Student: The target is the flagellar biosynthesis protein FlgG from Rhodospirillales: MIQGFSISVSGLMAQSKRLAVSADNVANMRSRGVDPEGPAEQPGAYRPQRVVDVTAGGGGVRGEVRPIAPASVETYEPSSPDADAEGRVNRPNVNLAEELVTQIQAQRAYEANAAAIRTQDEVTESLLDIKS

The starting minibinder is: SRRRRRILRMLGPAIDNAEQVAREVQRNLRRVDDRDRDDDDDDEDLVDALKRAVEQPLEFMQRPLGWLQEYYNRLSRRQ

The predicted pose of the binder on its target:
Amino acid sequence: MIQGFSISVSGLMAQSKRLAVSADNVANMRSRGVDPEGPAEQPGAYRPQRVVDVTAGGGGVRGEVRPIAPASVETYEPSSPDADAEGRVNRPNVNLAEELVTQIQAQRAYEANAAAIRTQDEVTESLLDIKS
Amino acid sequence: SRRRRRILRMLGPAIDNAEQVAREVQRNLRRVDDRDRDDDDDDEDLVDALKRAVEQPLEFMQRPLGWLQEYYNRLSRRQ
Repeated sequence: MIQGFSISVSGLMAQSKRLAVSADNVANMRSRGVDPEGPAEQPGAYRPQRVVDVTAGGGGVRGEVRPIAPASVETYEPSSPDADAEGRVNRPNVNLAEELVTQIQAQRAYEANAAAIRTQDEVTESLLDIKS
Repeated sequence: SRRRRRILRMLGPAIDNAEQVAREVQRNLRRVDDRDRDDDDDDEDLVDALKRAVEQPLEFMQRPLGWLQEYYNRLSRRQ
């Protein structure tokens, strides 16, 4: 009973992390991308991340945050003030369609974990009358 | 009871995490809005799509988070 509850709670946290990371990627997809030839620290450049689900023992899920590689892609934006002499700019490597799919999947998993918690509460309440 | 307290200890961090996600998403939405306000040449359809995609996690989480908060409050009562 408590183990199943703990698994569902960890799933909630993993999926909320996935939603947050995806929203962050989308909000920054038009930000300045990392210059792969530049220094390691580039203030103002956005390095996108993704969450990978790792199956934990006992049936749970753990979300691991990993960088997206490559961190940036070159795009042709000649009117951008960040464009080089050939009109190219580094943008974060974020694909909006992929992020939307990720959000839908994470939302469904989040809802499933919340429903499992509700079901476990209903089963526990029916088995014991321990309110005092 | 010990069971109730254990459950509350697990739920508290999960609810706090979800609230932190909501604040991060709202901050990101303001960032997108500020960029749009500053540049009249932006493609409005793209900016609208970005705003919707940034808001989507809040909309997805709203109902289950509400239930979890109510459940937490119920468990906190002694009677």

Tutor: All structures and outcomes here are computed predictions, with no experimental confirmation.

Student: What do the binder mutations R3Y, R6Q, M61F and Y71R do?

Tutor: That mutant ranks far worse than the start. Originally, R3 in the binder's first helix hydrogen-bonds to target T124, and R6 grazes target I2. In the second helix, M61 rests on target L19 and Y110, while Y71 covers target F5 and I117 and hydrogen-bonds to D121. The mutant cannot be placed reliably, so the damage can't be traced to one mutation.

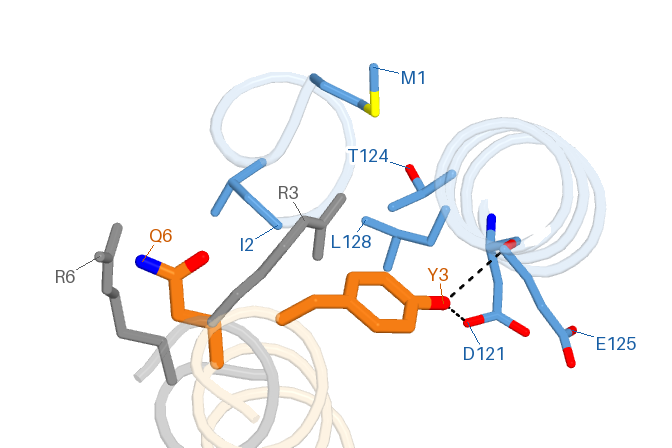
R3Y and R6Q near target I2 and T124, with old side chains gray, new ones orange and target residues blue. The close-ups each come from a single predicted structure, whose polar contacts are dashed; the discussion ignores those that don't recur across predictions.

Student: What about M10L with W67F?

Tutor: The ranking hardly moves, so the start remains the working design. Leucine keeps methionine's contacts with target I2, F5 and S6 but misses V9. Phenylalanine, like tryptophan, lies against target I117 and R118, and adds D121. Both sites seem to accept a similar hydrophobic side chain.

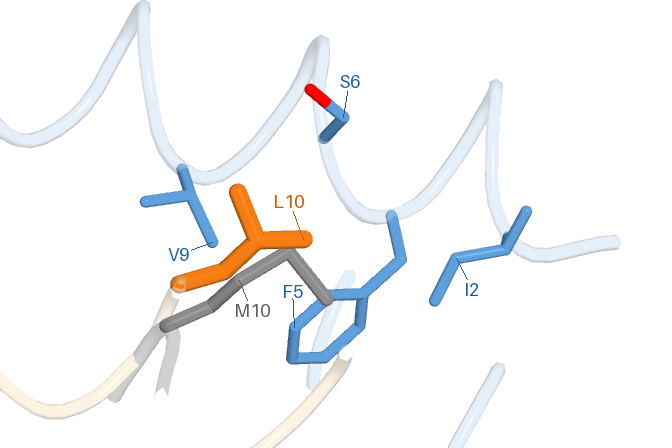
M10L beside target I2, F5, S6 and V9.

Student: And R35K with L68F?

Tutor: Computed binding goes down sharply. Lysine hydrogen-bonds to target S31, which arginine only brushed. Phenylalanine keeps leucine's contacts with target L12 and I117 and adds A114, while binder M10 loses target V9. The ring may crowd the interface, but these contacts don't explain so large a drop.

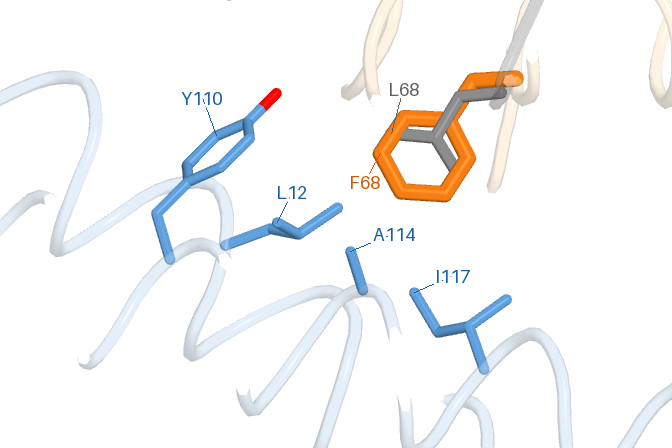
L68F among target L12, Y110, A114 and I117.

Student: How do R6A, M10L, R35E and L50M fare?

Tutor: They rank better and give the new working design. Binder A6 settles against target I2, which arginine only grazed, and L10 covers target F5, S6 and V9. Binder E35 makes no lasting contact, and M50 keeps target V26, M29 and R30 but loses L96. Alanine may suit the nonpolar I2 better than a long charged chain, though no mutation can be credited alone.

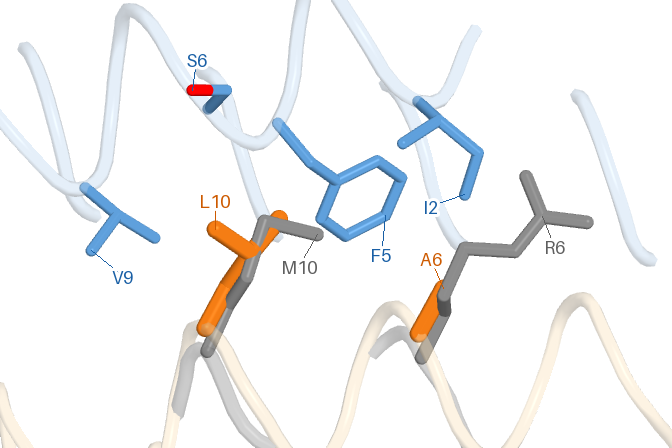
M10L and R6A with target I2, F5, S6 and V9.

Student: What happens with A53S and Q56N?

Tutor: Computed binding goes up, and both are carried forward. In the second helix, serine retains alanine's backbone hydrogen bond to target Q103 and adds one through its hydroxyl. Asparagine also bonds to Q103, which glutamine hardly touched. Short polar groups plausibly suit that target amide.

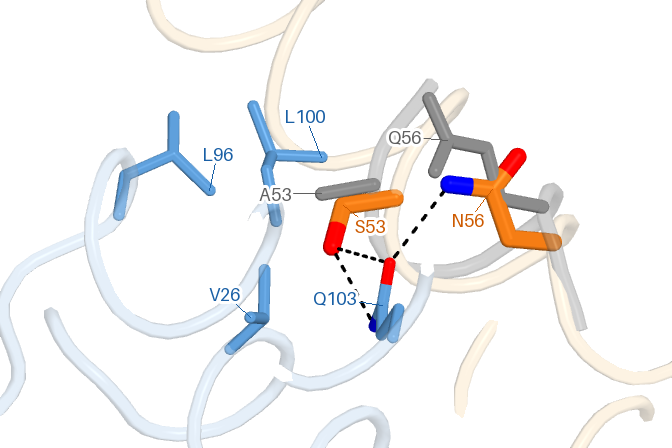
A53S and Q56N near target V26, L100 and Q103.

Student: What of L10F, E35Y, L46P and M50V?

Tutor: This mutant ranks far lower, with no dependable placement. In the working design, L10 sits against target I2, F5, S6 and V9, and M50 against target V26, M29 and R30, while binder E35 and L46 are marginal. Proline could disrupt the second helix, or the size changes could spoil packing, but the causes can't be separated.

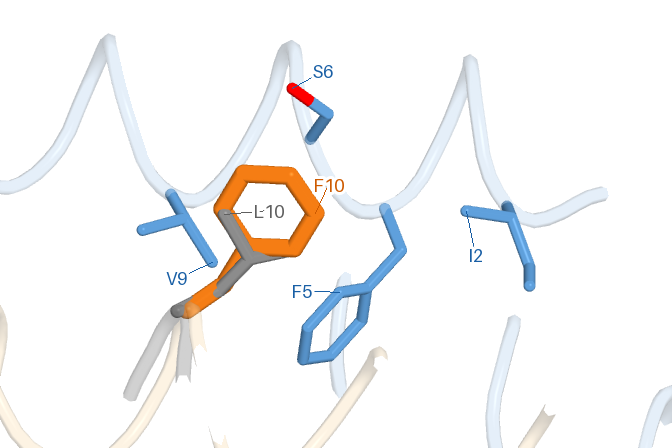
L10F beside target I2, F5, S6 and V9.

Student: And P57H with M61L?

Tutor: The pair ranks much worse. Histidine keeps proline's contact with target L19 and hydrogen-bonds to Q103, but loses A23. Leucine misses target S16, which methionine reached. Binder S53 and V54 also come off target V26, and S53 loses its backbone bond to Q103, suggesting that the second helix sits less snugly.

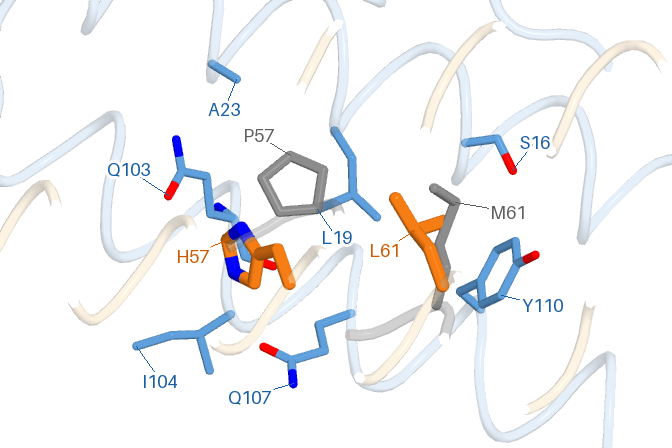
P57H and M61L near target S16, L19, Q103 and Y110.

Student: How about N28G and Y71T?

Tutor: Computed binding falls steeply. Glycine gives up asparagine's hydrogen bond to target D24 and most of its contact with A27. Threonine still meets target D121 but cannot reach F5 and I117 as the tyrosine ring did. The binder shifts, perhaps because both ends of the interface lose support.

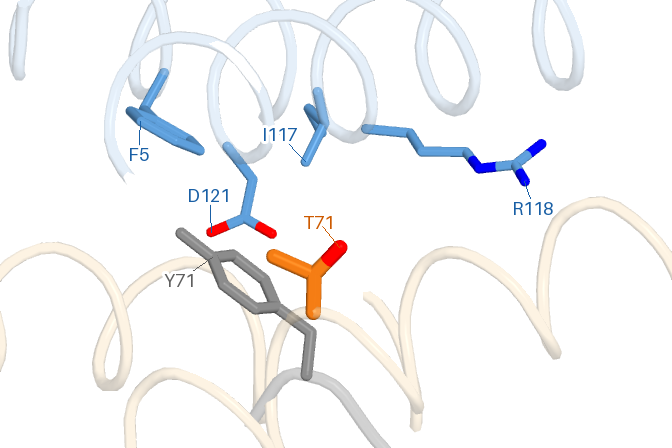
Y71T with target F5, I117, R118 and D121.

Student: What do D39W and M61V do?

Tutor: They rank far below the working design. In the binder's loop, tryptophan removes aspartate's salt bridge to target R30. Valine makes a backbone hydrogen bond to target Y110 but loses methionine's packing across S16, L19 and Y110. Either the missing charge or the shorter, branched side chain could be responsible.

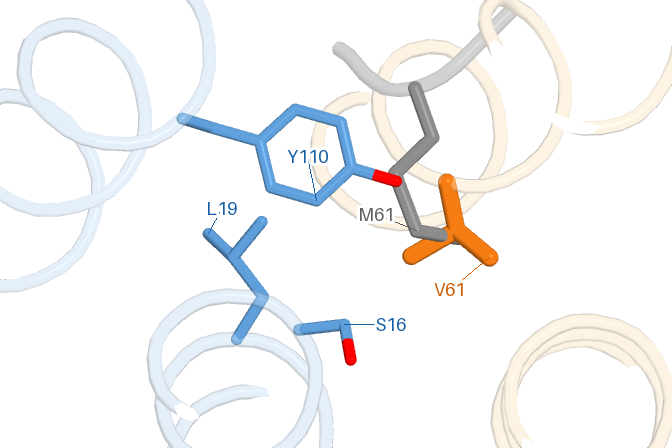
M61V near target S16, L19 and Y110.

Student: And A6S with W67A?

Tutor: The ranking drops a long way. Serine only skims target I2, where alanine packed. Removing the tryptophan ring loses target I117 and leaves a faint touch on R118. Since phenylalanine is tolerated there, lost ring surface is a likely cause, though A6S may contribute.

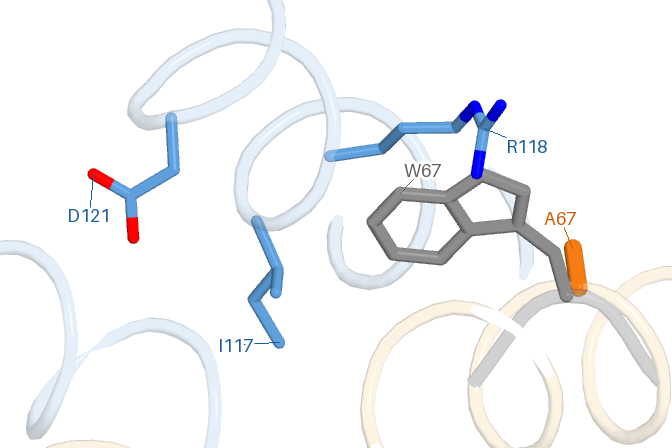
W67A beside target I117, R118 and D121.

Student: What if W67A comes with S53D?

Tutor: That also ranks far worse, and its pose is uncertain. Besides removing the ring, it puts a charge where serine lay against target V26 and bonded to Q103. Aspartate may fit poorly beside valine, but its effect can't be separated from that of W67A.

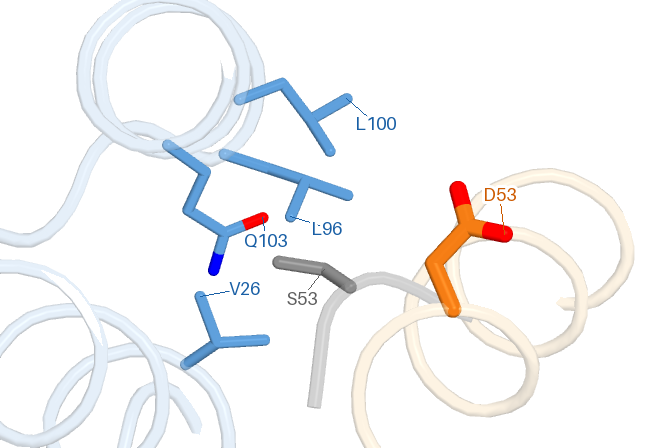
S53D laid onto the earlier design's pose, near target V26, L100 and Q103.

Student: How do R4L and P64A fare?

Tutor: This mutant ranks higher and becomes the working design. Neither residue at binder position 4 holds a target contact, and alanine meets target Y110 as proline did. Elsewhere, binder V25 gains target A23 and binder P57 gains target Q103, while the side chains of binder S53 and N56 lose their bonds to Q103. Replacing a proline may steady the helix, but the contacts give no clear explanation.

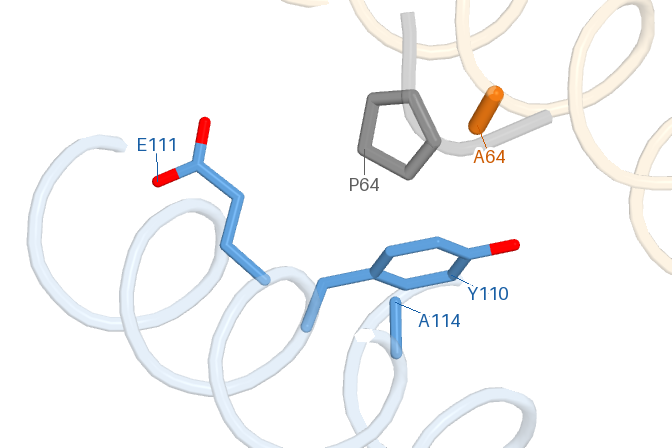
P64A near target Y110, E111 and A114.

Student: What about A18S and N28A?

Tutor: Computed binding goes far down, and no trustworthy pose emerges. Binder A18 only brushed target Y110, whereas binder N28 hydrogen-bonded to target D24 and lay against A27. As with N28G, losing that polar side chain may matter, but neither mutation is tested alone.

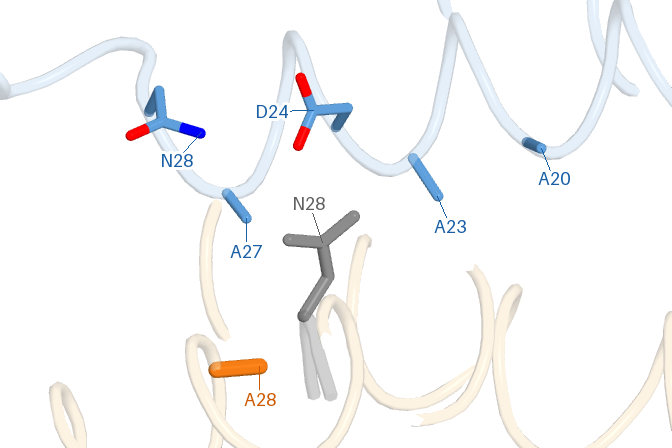
N28A laid onto the earlier design's pose, near target D24 and A27.

Student: And I7M with R74K?

Tutor: They rank about level with the working design and aren't kept. Methionine retains isoleucine's contact with target F5 but loses I2. Lysine just reaches target D121 and E125, where arginine had no stable contact, and binder Y71 gains target F5. These small changes may offset each other.

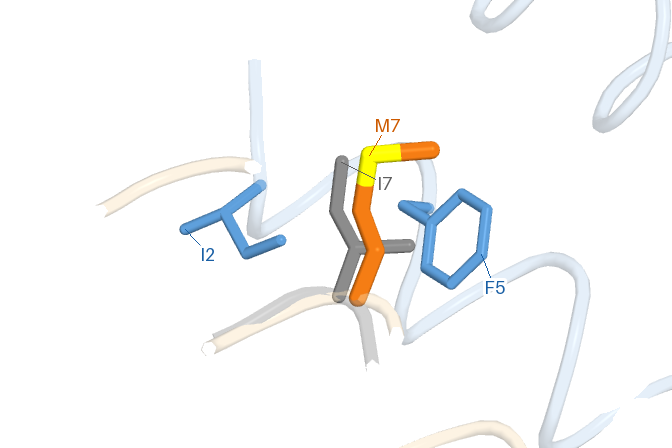
I7M beside target I2 and F5.

Student: What comes of N17Q, N28D, E35N and R78K?

Tutor: Computed binding is essentially unchanged, so the working design stays. Binder Q17 keeps the hydrogen bond to target S16 and adds one to the backbone of M13. Binder D28 still rests on target D24 and A27 and bonds to the D24 backbone, though it brings like charges together. Binder N35 has no lasting contact, and K78 keeps arginine's salt bridge to target E125 but not D121. Gains and losses may cancel.

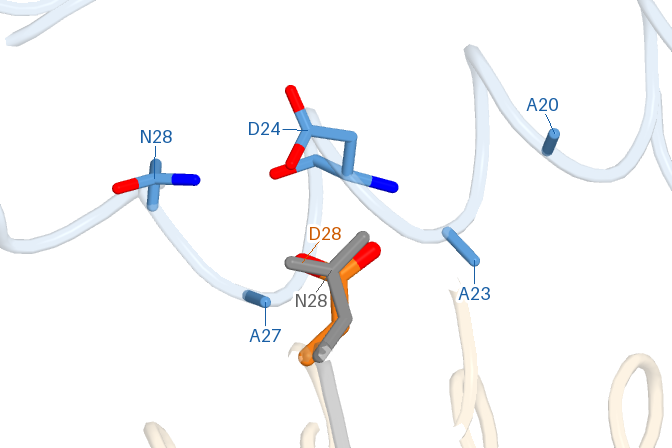
N28D near target A23, D24 and A27.

Student: And N17Q with W67F?

Tutor: Again the rank is about the same, and neither is kept. Glutamine adds the same backbone bond to target M13. Phenylalanine keeps the contact that tryptophan now has with target A114 and adds R118. Extra contacts need not raise predicted binding.

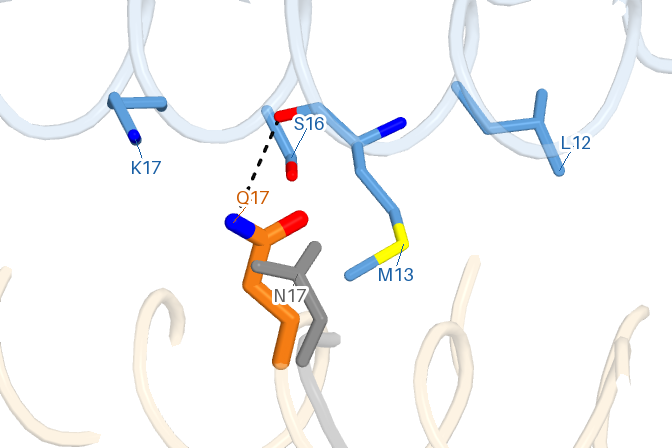
N17Q among target L12, M13, S16 and K17.

Student: Which design is best overall?

Tutor: The one carrying R4L, R6A, M10L, R35E, L50M, A53S, Q56N and P64A, which ranks far better than the start and has a confidently predicted interface: SRRLRAILRLLGPAIDNAEQVAREVQRNLRRVDDEDRDDDDDDEDLVDAMKRSVENPLEFMQRALGWLQEYYNRLSRRQ

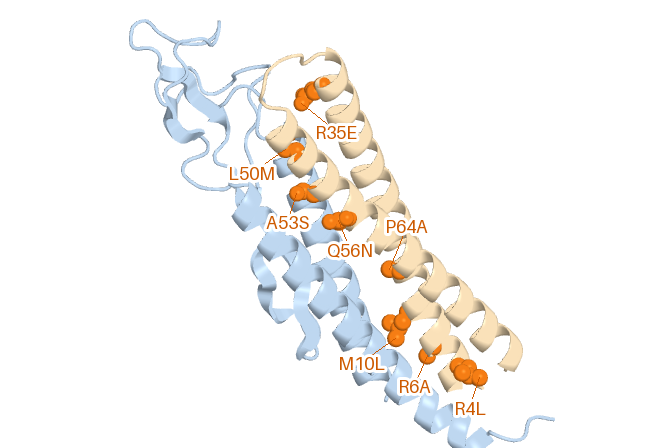
The final complex, with the target pale blue, the binder pale orange and side chains that differ from the start as orange spheres.

Student: So what does this target want from a binder?

Tutor: The predictions favor two helices with a long, mostly nonpolar face. On the first, binder A6, I7 and L10 cover the patch around target I2 and F5. On the second, M50 and a small residue at 53 meet target V26, while P57, F60, a flexible M61 and A64 cover the surface around target L19 and Y110. Aromatic rings seem preferred at binder positions 67 and 71, facing the target's A114 to D121 stretch.

Polar contacts complete the modelled interface: an amide at binder 17 for target S16, asparagine or possibly aspartate at 28 for target D24, loop aspartates at 39 and 43 for target R30, and a positive charge at 78 for target E125.

The predictions disfavor mutants that strip the side chains at binder 28, 67 or 71, replace M61 or D39, add bulk at 10, 57 or 68, or put charge at 53 or proline at 46. Every mutant combines mutations, so each of these preferences is an inference.